The target was a nuclear transport factor 2 family protein from Brochothrix thermosphacta. Its site combined a largely polar helical surface with hydrophobic side chains on neighboring strands and loops.

Target sequence: MTIQLPDSVRNYFQASNTYESDILLDCFVEDAIFDDIGTIYTGRVAIKNHLVQENNDLNTHTSILKGVKVKDDYLVTAKVSGDFAGSPINFNFLFTTKNEKISKIKISLVD

Starting nanobody sequence: QVQLVESGGGLVQAGGSLRLSCAASGYTDSIPRMGWFRQAPGKEREGVAAMYVPSGVTLYADSVKGRFTISRDKGKNTVYLQMDSLKPEDTATYYCAAFTPDYGGNTYLHWGQGTQVTVSS

Here is the predicted structure of the unmutated complex.
Amino acid sequence: MTIQLPDSVRNYFQASNTYESDILLDCFVEDAIFDDIGTIYTGRVAIKNHLVQENNDLNTHTSILKGVKVKDDYLVTAKVSGDFAGSPINFNFLFTTKNEKISKIKISLVD
Amino acid sequence: QVQLVESGGGLVQAGGSLRLSCAASGYTDSIPRMGWFRQAPGKEREGVAAMYVPSGVTLYADSVKGRFTISRDKGKNTVYLQMDSLKPEDTATYYCAAFTPDYGGNTYLHWGQGTQVTVSS
């Protein structure tokens, strides 16, 4: 069951798929945290740099499968495809928002 | 400068096993993602296996699941690919790959020179 996601979260997925770095940067608060399966990136510039380079290197595409609200966070299950082992694969993206922007994303495998 | 050196390739009969290794140098911290790709003549390079550190998450291409196992030496930037039940279709040059972040968040993809695996019928 997919709920309406905040603009920042929807824009994150759209900008990730179009590789639009300025739009992607604007999705985050300045001191946002990105936890990429245990690798931590701090600050929206570092997060944008990581995402743009990884997405380009691996030709990634992300399709939302569902989104639910978990307490004050948004849990999005999405299928990610690209030039990597195991593609396509489902990941969970746990978004925390602050001031209508993303303050944290944690990515993990779907159990 | 990060350098990746593969070893362990060779000629093996179908049904046999090989173990590839990849040693990374020139990076002082733990490399958060390493993996194996392969490329057969006339084909695109494809991902075979990947490992995330420290989580220990592993990912595999469907064509090798259950036959190949990626592993890593504890505390080292050395990964292995155990290849069991090898098929002629596994014949390819196998490349080690590493993703290394810098402090600015840039993530660099590094490649080894490759090691040949040939599986005869």

The binder's CDR2 initially lay against target I37 and L109, while its CDR3 followed the target helix from N49 to L58. Binder R33 formed a salt bridge with target E54. Numbering runs sequentially along each chain, without an antibody scheme. All structures and binding changes were computed, not measured. Each step mutated the incumbent, the best design up to that point.

Step 1 combined P54→D, S55→F and G104→L. Binder P54 grazed target G38, S55 touched target I37 and hydrogen-bonded to its backbone, and the G104 backbone bonded to target N49. Predicted association was strongly disfavored relative to the incumbent. No reliable pose emerged. Loss of the serine hydroxyl or crowding at the glycine could have contributed.

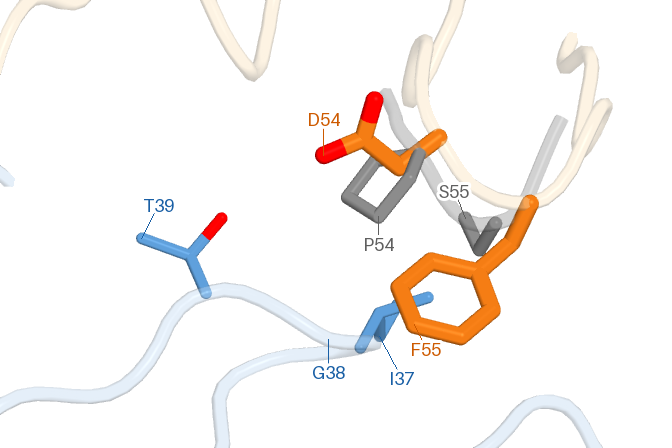
S55→F and P54→D beside target I37, G38 and T39, with old side chains gray, new ones orange and target residues blue. Each close-up shows one of several predicted models, with close polar atoms joined by dashes; the discussion ignores those that don't recur across predictions.

Step 2 paired Y52→F with P54→A in CDR2, where the tyrosine rested on target I37 and the proline skimmed G38. Versus the incumbent, this variant was predicted to be a much weaker binder. Its placement was uncertain. Phenylalanine keeps the ring, so the tyrosine hydroxyl may have mattered, though the step did not separate the mutations.

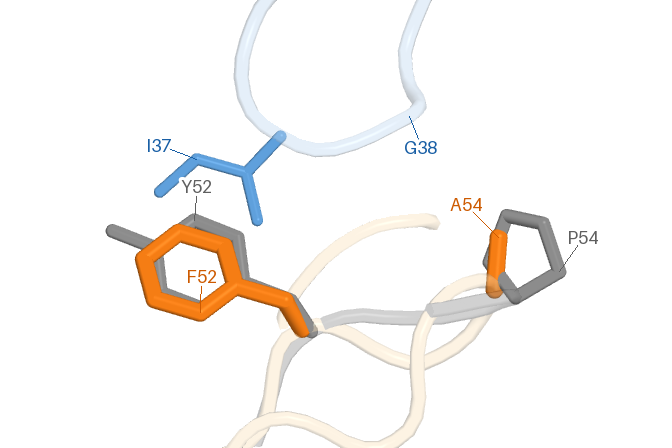
Y52→F and P54→A, overlaid on the earlier pose near target I37 and G38.

Step 3 introduced Y52→M, G105→V and T107→Y. Binder Y52 contacted target I37, G105 shared a backbone hydrogen bond with target H50, and T107 bonded to target H50 and Q53. The set was expected to weaken binding severely. No dependable complex was obtained, but larger side chains plausibly obstructed CDR3's close approach to the helix.

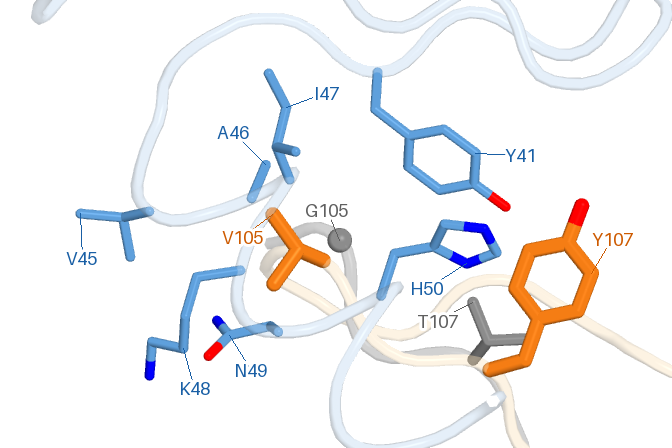
T107→Y and G105→V, overlaid on the earlier pose near target Y41, A46, N49 and H50.

Step 4 made P32→V, Y103→R and N106→Q. Binder P32 in CDR1 lay against target T39; in CDR3, Y103 had no consistent partner and N106 touched target Q53. Predicted affinity came out ahead, and this variant became the incumbent. V32 kept the T39 contact, R103 remained unengaged, and binder P54 settled against target G38. Q106 added a hydrogen bond to Q53, perhaps through its longer reach, although no single mutation could be credited.

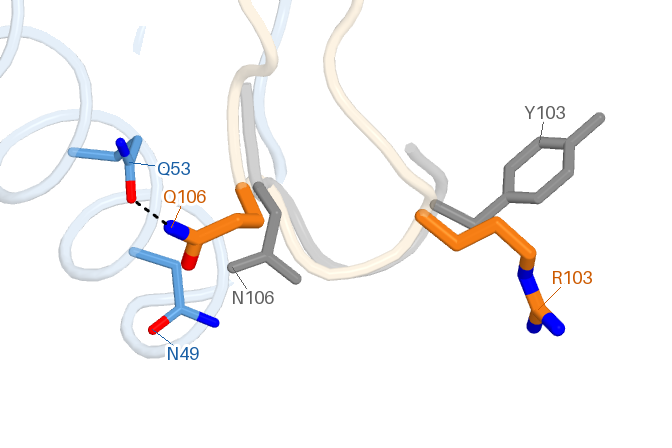
N106→Q and Y103→R, shown with target N49 and Q53.

Step 5 tested L109→F at a binder CDR3 leucine that only brushed target D57. Applied to the incumbent, it strongly disfavored modelled binding. The variant could not be placed reliably. So faint a contact did not explain the loss; the rigid ring may have disturbed the loop's shape.

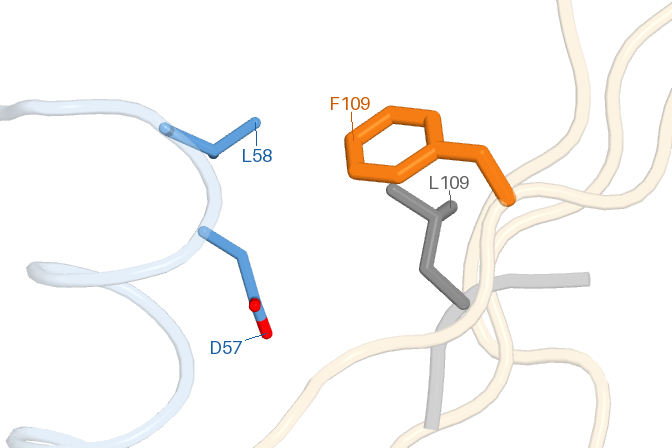
Binder L109→F beside target D57 and L58.

Step 6 replaced two prolines through P54→A and P101→S. They had rested against target G38 and Y41, respectively. For the binder carrying both, computed association was favored over the incumbent, and both were carried forward. The new residues kept those contacts, while binder Q106 shifted from target Q53 to N49. Relaxing the backbone constraints of proline may have let the loops fit better. The presence of A54 here also cast suspicion on Y52→F in step 2.

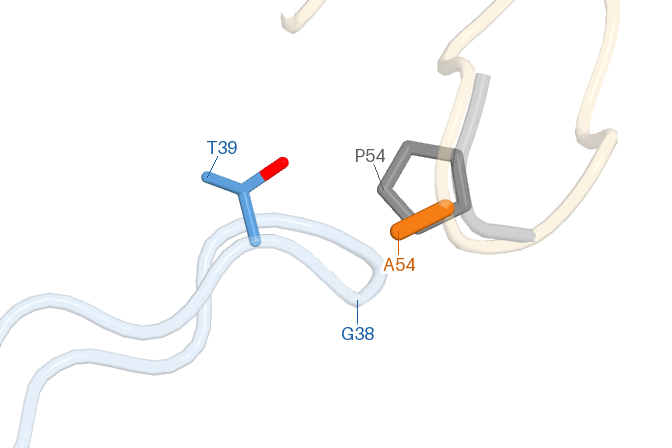
P54→A beside target G38 and T39.

Step 7 combined L59→F and S101→I. Binder L59 touched target L109, and S101 touched target Y41. Versus the incumbent, the variant was predicted to be the weaker binder. Yet F59 reached target I37, I89 and F91 as well as L109, and I101 stayed on Y41, though binder A54 left target G38. The broader hydrophobic contact did not account for the result; a shifted CDR2 or a poorly suited isoleucine might have.

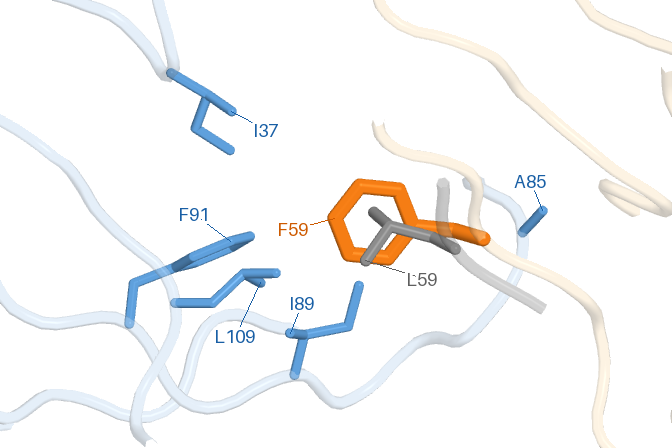
L59→F among target I37, A85, I89, F91 and L109.

Step 8 made L59→F, G105→L and L109→P. The original binder residues respectively contacted target L109, bonded to the H50 backbone and grazed D57. The combination was expected to weaken binding greatly. It gave no trustworthy pose. Bulk at the glycine and a proline farther along could each have distorted CDR3.

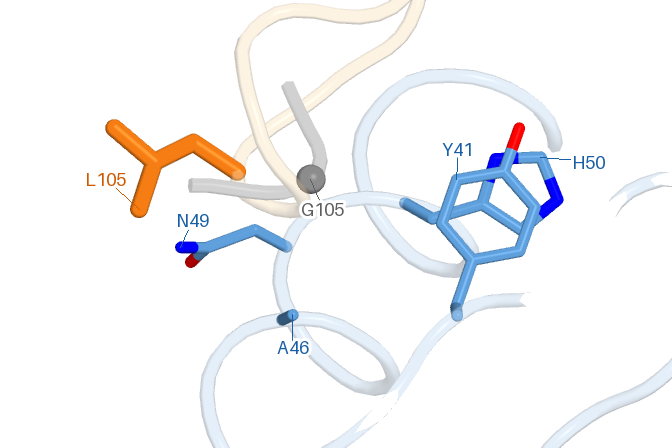
G105→L, overlaid on the earlier pose near target Y41, A46, N49 and H50.

Step 9 paired Y52→L with L59→Y, changing the CDR2 residues that leaned on target I37 and L109. Predicted affinity, set against the incumbent, came out far behind. The binding geometry was unresolved. Removing the ring at 52 or bringing a hydroxyl to a hydrophobic patch were both plausible costs.

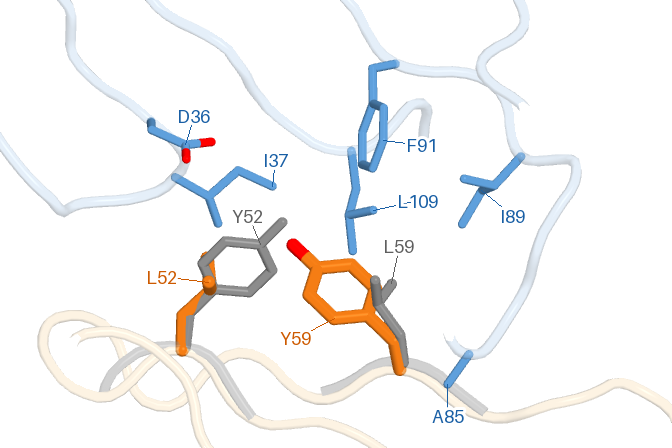
L59→Y and Y52→L, overlaid on the earlier pose near target I37, I89, F91 and L109.

Step 10 introduced F99→G and L109→I in CDR3. Binder F99 lay against target L58, and binder L109 skimmed target D57. Applied to the incumbent, the pair heavily disfavored computed binding. Neither new residue held a steady contact. The backbone bonds also slipped: binder G104 left target N49 and replaced G105 as the partner of target H50. The phenyl ring may have helped hold the loop in register.

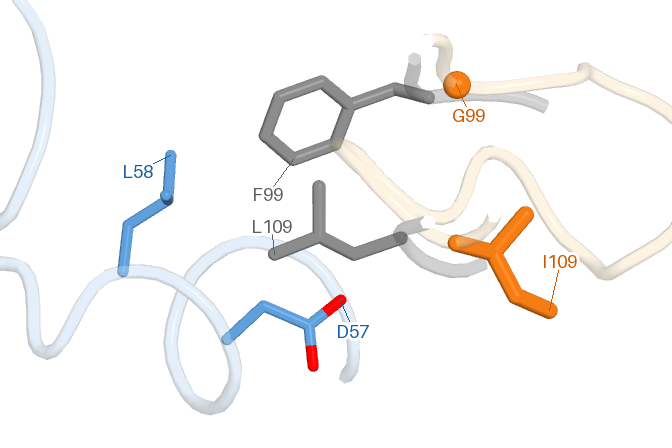
Binder F99→G and L109→I beside target D57 and L58.

Step 11 applied G104→Y and G105→A to the glycines whose backbones bonded to target N49 and H50. Predicted association was strongly disfavored relative to the incumbent. Y104 lay instead among target E54, L58, F84 and F91, A105 had no stable partner, and CDR2 lost packing against target I37 and G38. The new aromatic contacts apparently could not repay the lost backbone bonds and altered fit.

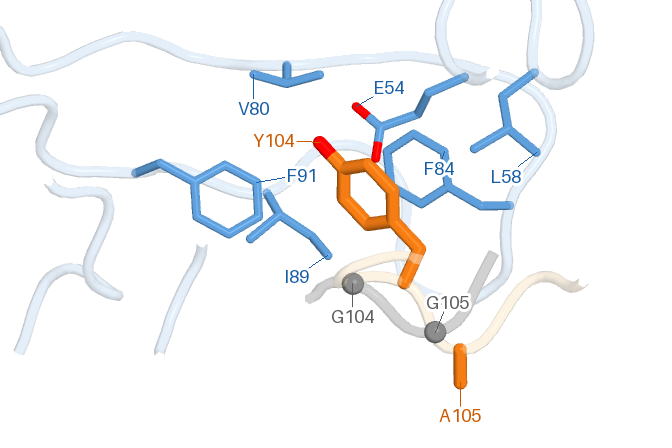
G104→Y and G105→A near target E54, L58, F84 and F91, with the old binder overlaid on the new pose.

Step 12 made G105→N, Q106→S and T107→D. Binder G105 and T107 hydrogen-bonded to target H50, and Q106 touched target N49. The variant was predicted to be about as good a binder as the incumbent, which was retained. N105 only brushed N49 and S106 disengaged, but D107 kept a bond to H50 and rested against target Q53. Aspartate beside histidine may have offset the losses, suggesting that this stretch could accept some polar replacements.

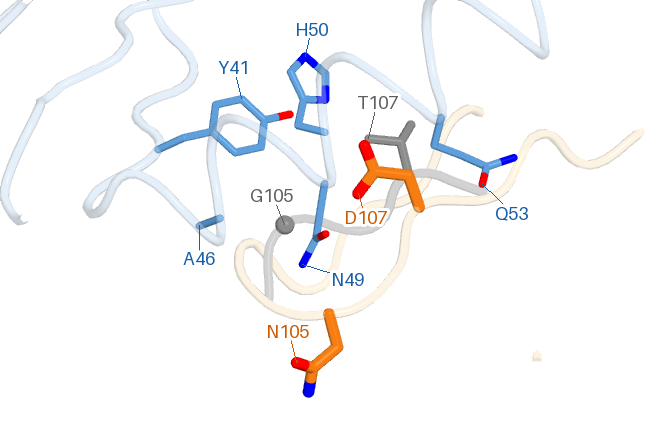
T107→D and G105→N near target N49, H50 and Q53.

Step 13 combined the reversion V32→P with S55→G. Binder V32 touched target T39, while S55 both packed against and bonded to target I37. The pair was expected to weaken binding. P32 still met T39, and G55 bonded to I37 through its backbone but lost the packing. Either the missing serine side chain or the restored proline constraint could have been responsible.

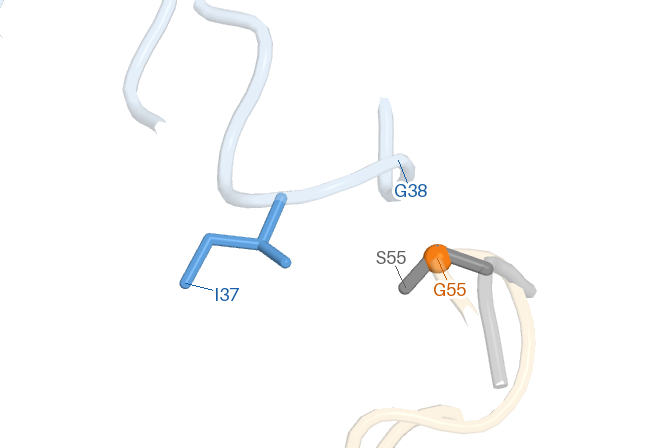
S55→G beside target I37 and G38.

Step 14 tested L109→I alone, at the binder leucine lightly touching target D57. Modelled affinity came out about even, and the incumbent stayed. Isoleucine sat more firmly against D57 without evident benefit. This pointed to F99→G as the main liability in step 10.

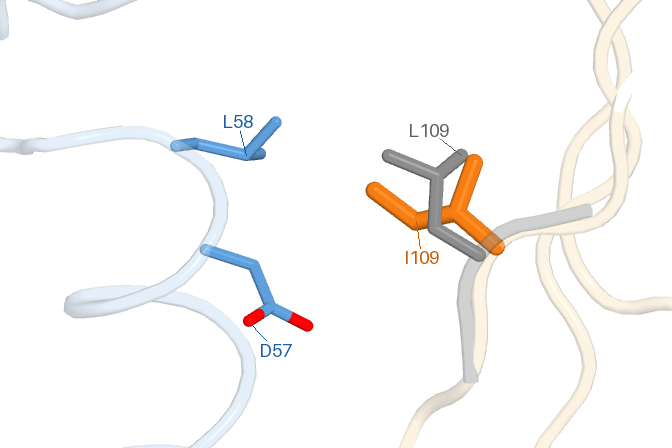
Binder L109→I beside target D57 and L58.

Step 15 made F99→H where the phenyl ring met target L58. Applied to the incumbent, it favored predicted binding and was carried forward. H99 preserved the L58 contact and added a hydrogen bond to target D57. Binder Q106 and the T107 backbone also regained bonds to target Q53. Histidine probably suited this boundary between hydrophobic and acidic residues by offering both a flat ring and a hydrogen-bond donor.

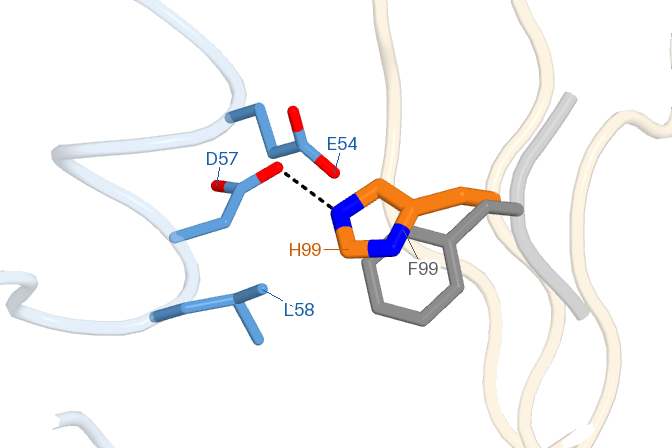
F99→H beside target E54, D57 and L58.

Step 16 tried the reversion A54→P, where alanine lightly touched target G38 and T39. Computed association was disfavored relative to the incumbent. Proline pressed more closely on both, but binder H99 lost its bond to target D57. This isolated a preference for alanine, possibly because a stiffer CDR2 altered how the whole binder sat.

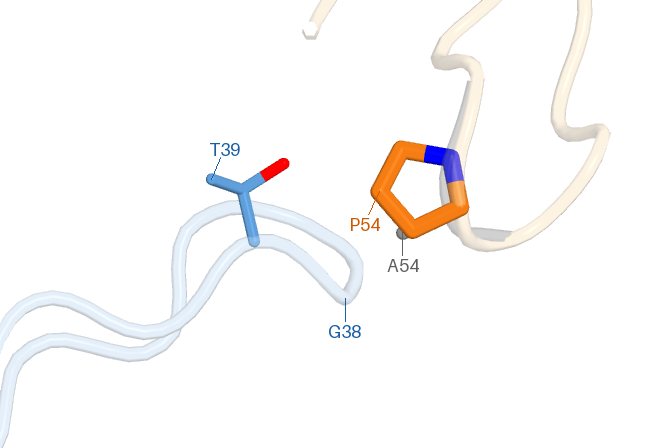
A54→P beside target G38 and T39.

Step 17 introduced A54→L, V57→W and S101→D. Binder A54 grazed target G38 and T39, V57 contacted target I37 and L109, and S101 by now hydrogen-bonded to target Y41 as well as touching it. Versus the incumbent, the variant was predicted to bind far more weakly. No convincing pose was found. Crowding in CDR2 or a charge beside Y41 could have been the cause.

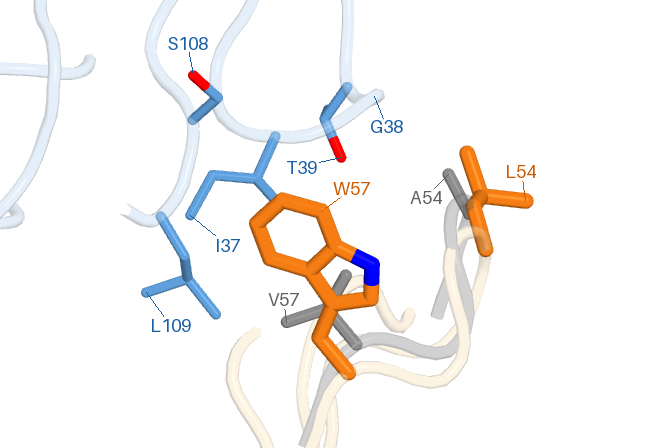
V57→W and A54→L near target I37, G38, T39 and L109.

Step 18 paired L59→Y with Q106→T. Binder L59 rested on target L109, and Q106 bonded to target Q53. The mutations were expected to weaken binding sharply. The new contacts could not be established. Threonine may have been too short to reach Q53, and every variant with an aromatic residue at 59 had fared worse, though always alongside other mutations.

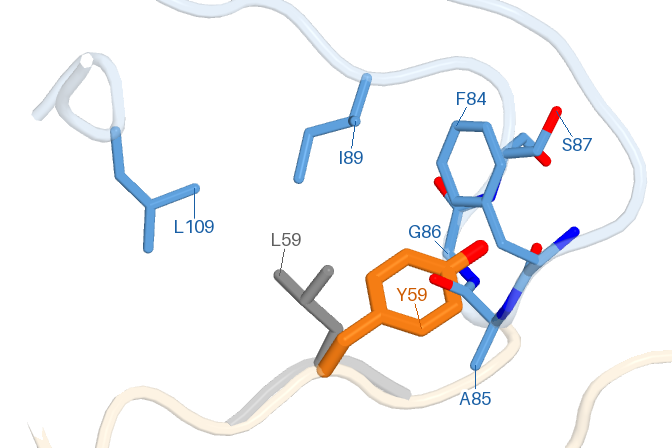
L59→Y, overlaid on the earlier pose near target F84, A85, G86, I89 and L109.

The best design overall came from step 15 and carried P32→V, P54→A, F99→H, P101→S, Y103→R and N106→Q. Its predicted binding was far better than that of the starting nanobody, and its interface was modelled with confidence.

Final sequence: QVQLVESGGGLVQAGGSLRLSCAASGYTDSIVRMGWFRQAPGKEREGVAAMYVASGVTLYADSVKGRFTISRDKGKNTVYLQMDSLKPEDTATYYCAAHTSDRGGQTYLHWGQGTQVTVSS

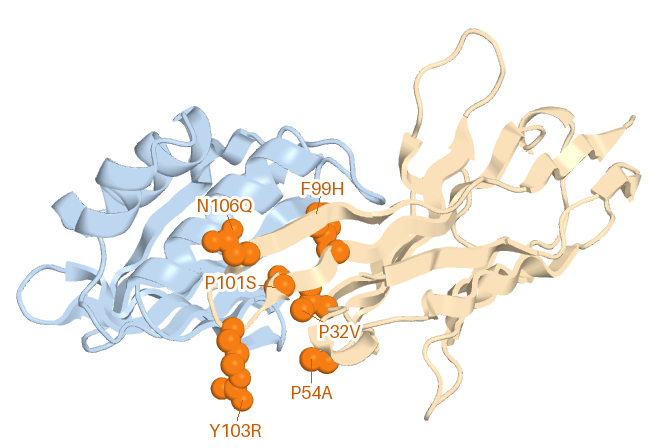
The whole final complex, with the target pale blue, the binder pale orange and side chains that differ from the start as orange spheres.

Along the target helix, the predictions favored polar partners and a closely fitting backbone. The clearest side-chain preference was binder H99, spanning target D57 and L58. Binder glycines 104 and 105 bonded to target N49 and H50, and binder Q106 and T107 engaged target Q53 and H50, although one polar replacement of 105 to 107 was tolerated. The favored design also placed a small hydroxyl side chain, S101, at target Y41, and V32 at target T39. Binder R33 paired with target E54 and framework F37 met target F84, but neither was varied.

Around target I37, G38 and L109, the predictions favored keeping binder Y52, with small residues at 54 and 55 (alanine and serine) and modest aliphatic ones at 57 and 59. Binder position 109 accepted leucine or isoleucine. The predictions argued directly against phenylalanine there and proline at 54. With less certainty, because the mutations came in groups, they also argued against glycine at 99, aromatics at 55, 57 or 59, and bulky hydrophobic residues at 104 or 105.